The starting design is a 125-residue nanobody that has no reliably predicted position on its target, a carrier domain-containing protein from Photorhabdus. None of these binders was made or assayed; structures and binding effects alike are predictions.

The target sequence, which may be one domain of the protein: MKDNGYKSYKYNLGIKGQYMELEQKVLSIVNKIARKNVELGDELLKKNLIDSITTVDLILELQEEFDCYIPATDAESILETPKSIINYLNNLK

The starting nanobody: DVQLVESGGGLVQAGGSLRLSCAASGFTEPILFSYWGRQAPGKGREWVSGILGDSGFAAYASSVKGRFTISRDNAKNTLYLQMNNLKPEDTALYYCAKVTLDPNSPSPVINLEYWGQGTQVTVSS

The predicted pose of the binder on its target:
Amino acid sequence: MKDNGYKSYKYNLGIKGQYMELEQKVLSIVNKIARKNVELGDELLKKNLIDSITTVDLILELQEEFDCYIPATDAESILETPKSIINYLNNLK
Amino acid sequence: DVQLVESGGGLVQAGGSLRLSCAASGFTEPILFSYWGRQAPGKGREWVSGILGDSGFAAYASSVKGRFTISRDNAKNTLYLQMNNLKPEDTALYYCAKVTLDPNSPSPVINLEYWGQGTQVTVSS
Repeated sequence: MKDNGYKSYKYNLGIKGQYMELEQKVLSIVNKIARKNVELGDELLKKNLIDSITTVDLILELQEEFDCYIPATDAESILETPKSIINYLNNLK
Repeated sequence: DVQLVESGGGLVQAGGSLRLSCAASGFTEPILFSYWGRQAPGKGREWVSGILGDSGFAAYASSVKGRFTISRDNAKNTLYLQMNNLKPEDTALYYCAKVTLDPNSPSPVINLEYWGQGTQVTVSS
């Protein structure tokens, strides 16, 4: 599958498949860092599922997995929930 | 005052190697995370490699994995980037960055990020 994604070659099925893959990868990383299974709406900081040390662990793992940059100064908003992480990653595309 | 000073850049032939250094001073909080970024002329900033302050776990952008190695010497407060098998597309201003806790924040997860001025790497074909 060669398409550049946004160019609409496999619009409906490809987009849904990419979303499910993105969601699964993000949850896998968050579960690893938090050392428990979380839900997409779980407030990671407010529920103490991550702290200052594991926040930078999470940033590094996300940056490596998705070839992206996550400003540490914006970590509170970007890493609020697994869903907010997914939204951030999608907005980079 | 916090300072990050990069060095070790220069002109190198494709296939060659360089070692960048980033000397840190003036930090009063523990360094949680350190990384190298780069910016080529007319392009946005690109994350290159990062290393965790406590564990030393290192990660790399896919474009440099297997060719670049990040390391640190905590006794010297120095971060390194060993760059092997350099390519013309690696030409950029390389800068280091370090992340600390914000001592004035009520939230323990809000962090400060500091950057150096950068060192130029130019890879000729």

Residues are numbered sequentially along each chain, not by an antibody scheme. Each trial makes one mutation in the parent, the best design so far, and the mutation is carried forward only if the variant ranks better.

## Leu101→Ser

What happens when Leu101 in the binder's CDR3, whose contacts cannot be assigned in this parent, becomes a small, polar serine?

The variant ranks worse. Its placement is also uncertain, so there are no contacts to explain the drop.

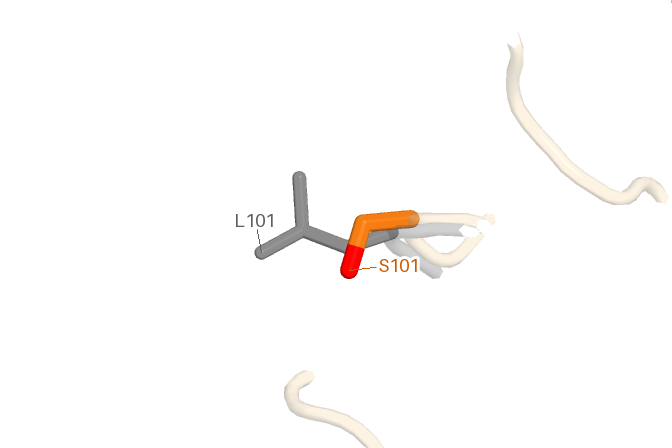
Leu101→Ser, with the old binder laid onto the new pose, the old side chain gray and the new one orange; target residues, blue in close-ups, are too distant to draw. Dashes in these pictures mark polar contacts in a single prediction; some don't hold up in repeat predictions, and the text doesn't count them.

## Leu112→Thr

Leu112, also in CDR3, has no identifiable partner either. How does a smaller, more polar threonine fare there?

The mutation is expected to hurt. The nanobody still has no settled position, which leaves the cause open.

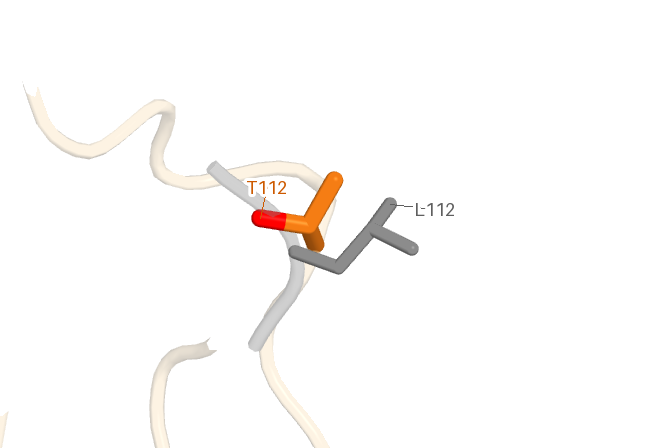
Leu112→Thr, with the old binder laid onto the new pose and no target residue near enough to draw.

## Phe57→Arg

What if Phe57 in the binder's CDR2, likewise without defined contacts, trades its aromatic ring for a positively charged arginine?

This design ranks far better and becomes the parent. The nanobody now takes a defined position, with Arg57 lying against the target's Leu60 and forming salt bridges to Glu61 and Glu64. A positive charge probably helps locate the binder on this acidic helix in a way phenylalanine cannot.

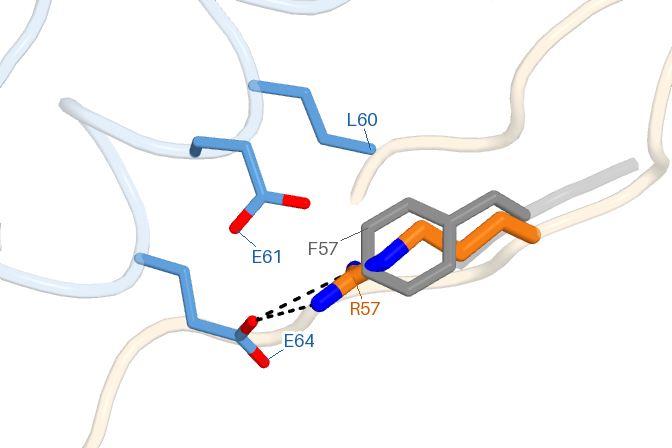
Phe57→Arg, with target residues Leu60, Glu61 and Glu64.

## Ala59→Val

Ala59 in CDR2 rests against the target's Leu60 and Glu64. What does a branched valine do in its place?

It ranks far worse, and the complex can no longer be modelled with confidence. Branching right beside the backbone may be awkward at this spot, although no contacts are available to confirm that.

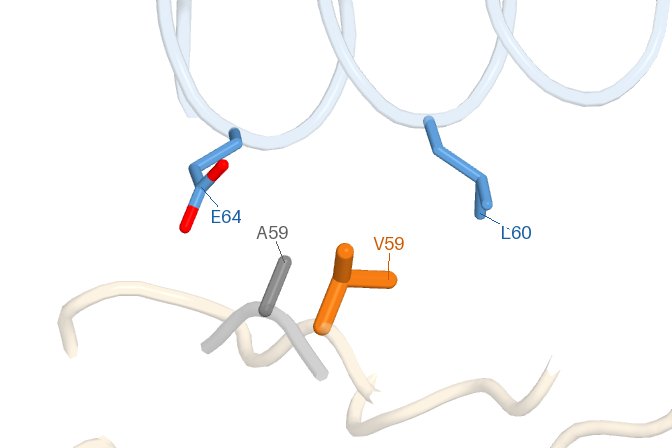
Ala59→Val, with target residues Leu60 and Glu64.

## Ile110→Lys

In CDR3, Ile110 leans on the target's Glu76. Does it matter if lysine brings a positive charge to this acidic neighbour?

The ranking hardly moves, so isoleucine stays. Lys110 only grazes Glu76 and forms no salt bridge, suggesting that an opposite charge nearby adds little unless the groups actually pair.

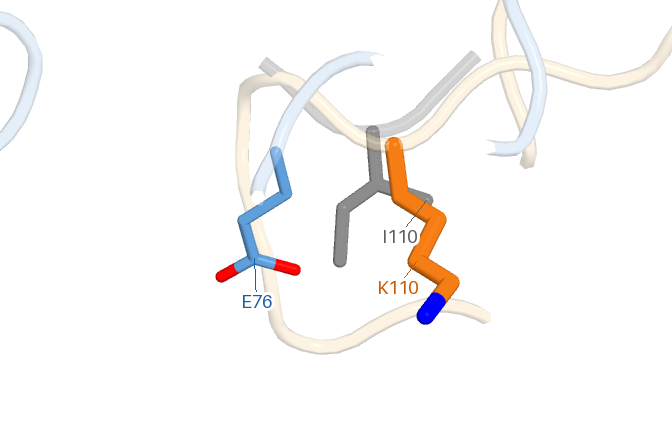
Ile110→Lys beside the target's Glu76.

## Gly50→Lys

Gly50 in CDR2 makes only faint contact with the target's Leu60. What follows from giving it the long side chain of lysine?

The mutation is expected to hurt badly, and the binder loses its defined placement. A likely reason is that lysine needs room that glycine does not, while also bringing a charge toward a hydrophobic part of the target.

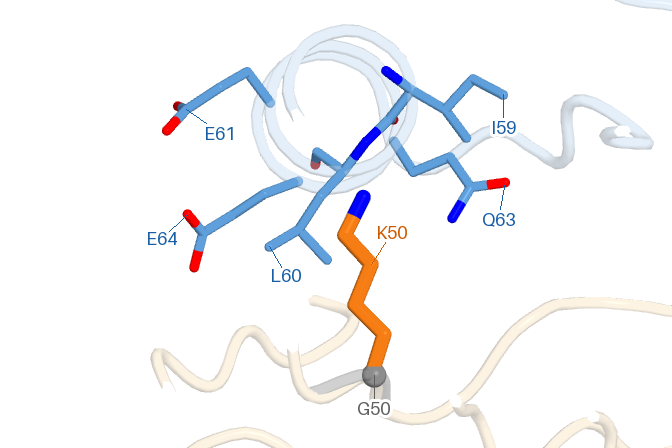
Gly50→Lys, with the variant laid onto the parent's pose near target residues Ile59, Leu60, Glu61, Gln63 and Glu64.

## Glu113→Phe

Glu113 in CDR3 hydrogen-bonds to the backbone of the target's Ala72. How does the design respond to phenylalanine here?

It ranks far worse, with no dependable arrangement of the two proteins. Phenylalanine's side chain cannot make the hydrogen bond, but that need not be the cause: the large, rigid ring may simply fit poorly beside this target loop.

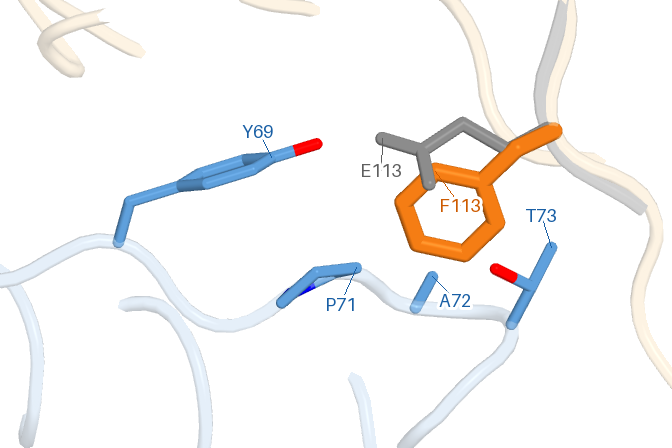
Glu113→Phe, with the variant laid onto the parent's pose near target residues Tyr69, Pro71, Ala72 and Thr73.

## Leu32→Tyr

What comes of putting tyrosine in place of CDR1's Leu32, which touches the target's Ser52 and Val56?

The result ranks worse than the parent. Tyr32 keeps the contact with Val56 but meets Ile53 instead of Ser52. The larger ring may sit less comfortably on this helix, though the exchange of partners alone does not explain the loss.

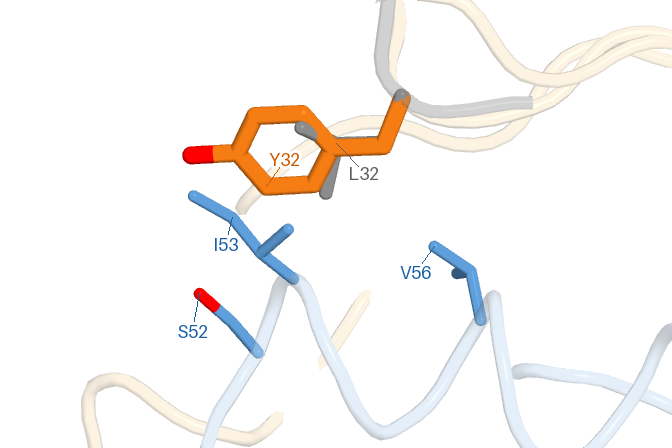
Leu32→Tyr, with target residues Ser52, Ile53 and Val56.

## Asn111→Phe

Asn111 in CDR3 forms a hydrogen bond with the backbone of the target's Ser52. What is the effect of exchanging its amide for a phenylalanine ring?

The exchange is expected to help, and this variant becomes the parent. Phe111 nestles among the target's Ser52, Thr55, Val56, Ala72 and Ala75, a largely nonpolar patch that probably prefers a hydrophobic side chain to a polar one.

Other contacts shift too. The binder's Arg57 swaps its salt bridge to Glu64 for one to the target's Asp57 and settles against Glu61, while the binder's Val109 leaves the target's Asp51.

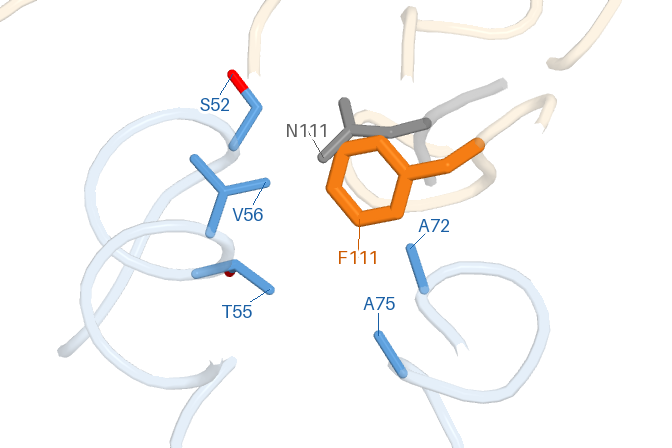
Asn111→Phe among target residues Ser52, Thr55, Val56, Ala72 and Ala75.

## Leu101→Asp

In this parent, the binder's Leu101 just brushes the target's Ser52. Does a negatively charged aspartate change things?

The two designs rank about level, and leucine is retained. Asp101 makes the same marginal contact, so this position seems to contribute little directly to the interface.

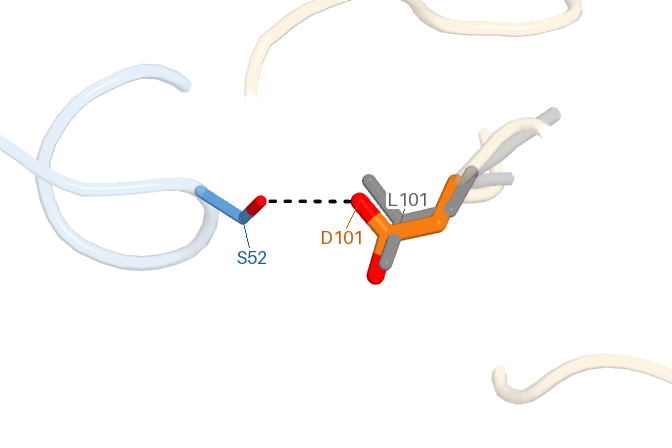
Leu101→Asp beside the target's Ser52.

## Phe33→Trp

Phe33 in CDR1 lies across the target's Val56 and Leu60. How does the larger ring system of tryptophan compare?

Tryptophan ranks worse. It touches the same residues, while the binder's Arg57 loses its bridge to Asp57 and its packing against Glu61, and regains the bridge to Glu64. The added bulk finds no new partner and may nudge the binder out of its fit on the helix.

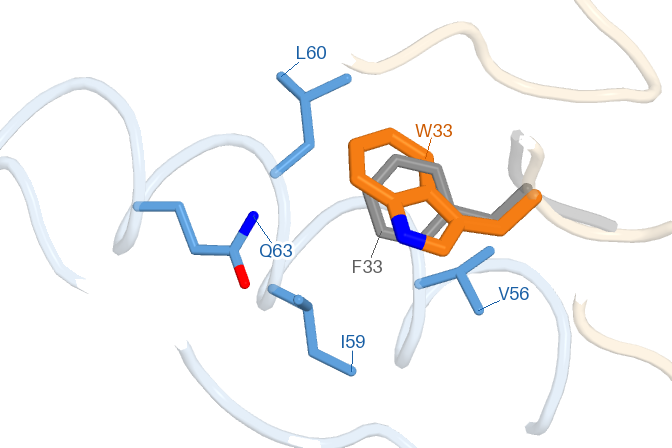
Phe33→Trp, with target residues Val56, Ile59, Leu60 and Gln63.

## Phe111→Leu

The binder's Phe111 spans the target's Ser52, Thr55, Val56, Ala72 and Ala75. What happens with leucine, smaller but still hydrophobic?

There is no clear change in rank, and the parent keeps phenylalanine. Leu111 packs only against Ala72, and the binder's Arg57 gives up its Asp57 bridge and Glu61 packing. That these losses cost so little suggests that hydrophobic character matters more here than the ring's reach.

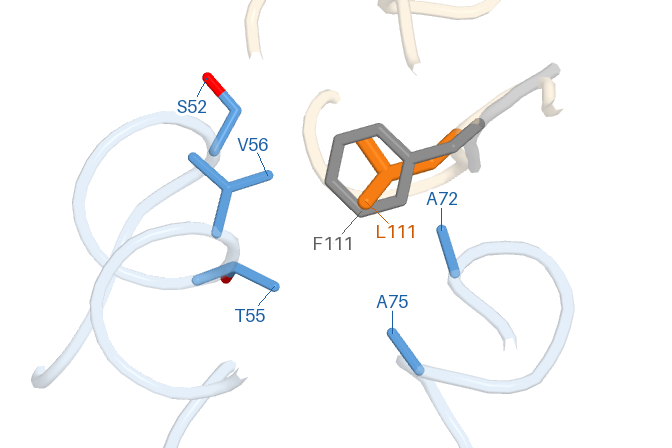
Phe111→Leu among target residues Ser52, Thr55, Val56, Ala72 and Ala75.

## Glu113→Val

The binder's Glu113 now hydrogen-bonds to the target's Tyr69. What if it becomes a compact, uncharged valine?

The mutation is expected to make little difference and is not carried forward. Val113 rests against the target's Thr73 instead. The hydrogen bond therefore looks dispensable, which points to size or shape as phenylalanine's problem here, although that trial has a different parent.

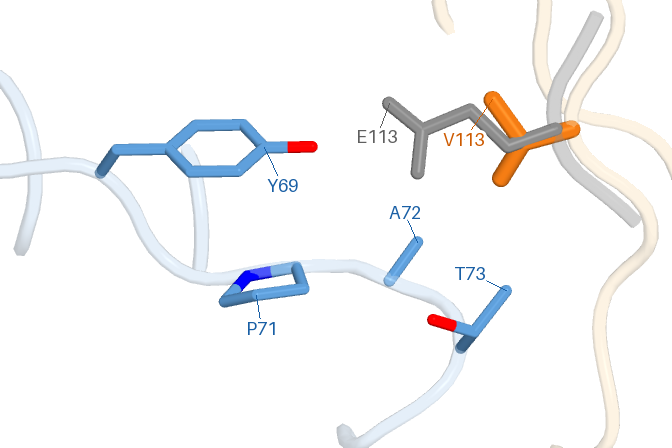
Glu113→Val, with target residues Tyr69, Pro71, Ala72 and Thr73.

## Arg57→Tyr

The binder's Arg57 forms salt bridges with the target's Asp57 and Glu61 and also lies along Glu61. How does tyrosine, polar but neutral, perform there?

It ranks worse. Tyr57 contacts Leu60 and hydrogen-bonds to Glu64, but apparently this does not make up for the lost charge pairing. With arginine ranking above both phenylalanine and tyrosine, positive charge is the likely advantage.

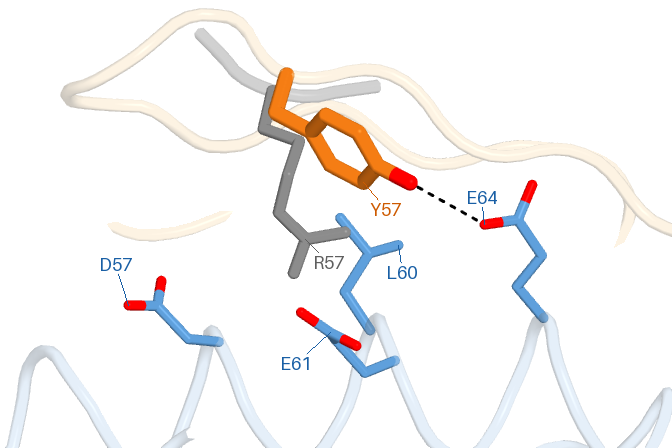
Arg57→Tyr, with target residues Asp57, Leu60, Glu61 and Glu64.

## Leu52→His

Leu52 in CDR2 sits against the target's Val56, Asp57 and Leu60. What does histidine do on this mixed surface?

Histidine is expected to hurt. It keeps the Val56 and Leu60 contacts and hydrogen-bonds to Asp57, but the binder's Arg57 switches its bridge from Asp57 to Glu64, and Phe111 loses touch with the target's Ser52 and Val56. The new bond probably fails to repay the cost of placing a polar ring against hydrophobic side chains.

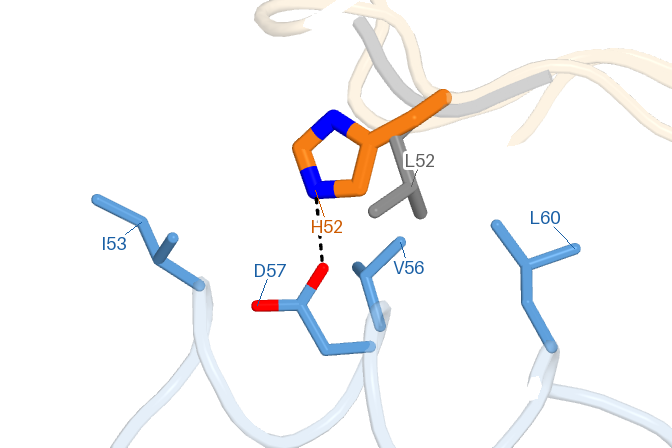
Leu52→His, with target residues Ile53, Val56, Asp57 and Leu60.

## Ala59→Tyr

What happens if the binder's Ala59, still against the target's Leu60 and Glu64, grows into a tyrosine?

The variant ranks about the same, so alanine remains. Tyr59 keeps those partners and adds Glu61, and the binder's Phe33 reaches the target's Ala72. Meanwhile Arg57 loses its Asp57 bridge and Glu61 packing, and Phe111 parts from the target's Ser52, so gains and losses may cancel. Tolerance of tyrosine suggests that valine's trouble, in an earlier parent, lies in shape more than size.

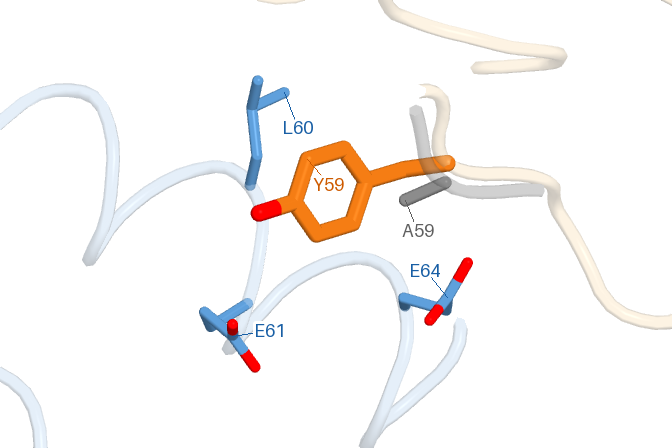
Ala59→Tyr, with target residues Leu60, Glu61 and Glu64.

## Phe33→Leu

The binder's Phe33 covers the target's Val56 and Leu60. How does a smaller, aliphatic leucine fare?

Leucine ranks better and is carried forward. It touches the same residues, so the contacts alone do not explain the gain. The order of leucine over phenylalanine over tryptophan suggests that a compact hydrophobic side chain fits this helix face most easily.

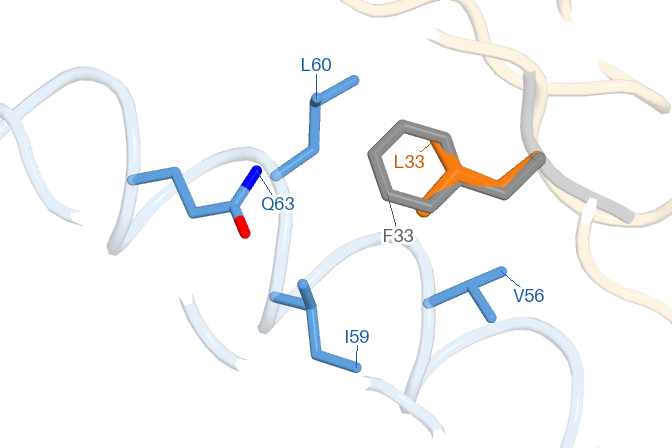
Phe33→Leu, with target residues Val56, Ile59, Leu60 and Gln63.

## Which design ranks best overall?

The best design combines Phe57→Arg, Asn111→Phe and Phe33→Leu. It ranks far better than the start, and its interface is predicted with confidence.

Its sequence: DVQLVESGGGLVQAGGSLRLSCAASGFTEPILLSYWGRQAPGKGREWVSGILGDSGRAAYASSVKGRFTISRDNAKNTLYLQMNNLKPEDTALYYCAKVTLDPNSPSPVIFLEYWGQGTQVTVSS

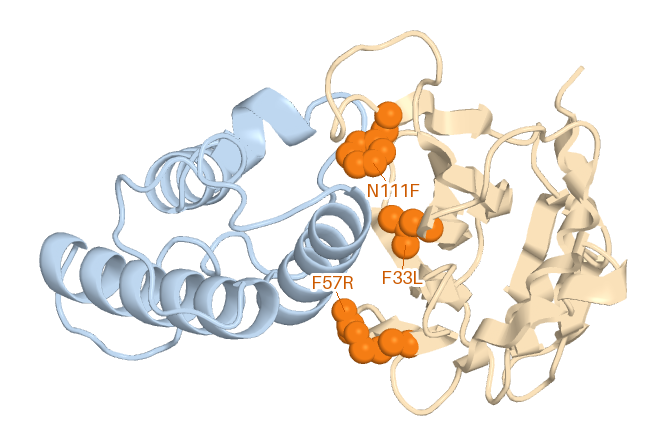
The whole final complex, with the target pale blue, the binder pale orange and the side chains that differ from the start as orange spheres.

## What does this target want from a binder?

The predictions favor hydrophobic cover for the target's Val56 and Leu60, together with a positive charge facing the acidic Asp57, Glu61 and Glu64 on the same helical stretch. Arginine at binder position 57 supplies that charge and gives the largest predicted gain. Leucines at binder positions 32, 33 and 52 supply the cover, each ranking above the ring-bearing alternatives tried. Position 111 favors a hydrophobic side chain directed toward the target's Ala72, with phenylalanine and leucine about equal.

The nanobody's framework also contributes in the final model, though no trial varies it. Its Trp47 lies against the target's Leu60, Gln63, Glu64 and Tyr69, its Lys65 and the backbone of Tyr60 engage Glu64, and its Ser62 hydrogen-bonds to Asp67. Also untested are CDR1's Tyr35, which hydrogen-bonds to the target's Tyr69, and CDR3's Val99 and Val109, which add nonpolar contact.

The predictions argue most strongly against lysine at binder position 50, valine at 59 and phenylalanine at 113, each of which leaves the binder without a defined placement. Charges that merely graze the target, as at 101 and 110, bring no expected benefit. The favored binder places charge where it can form salt bridges and meets the nonpolar helix face with moderately sized hydrophobic side chains.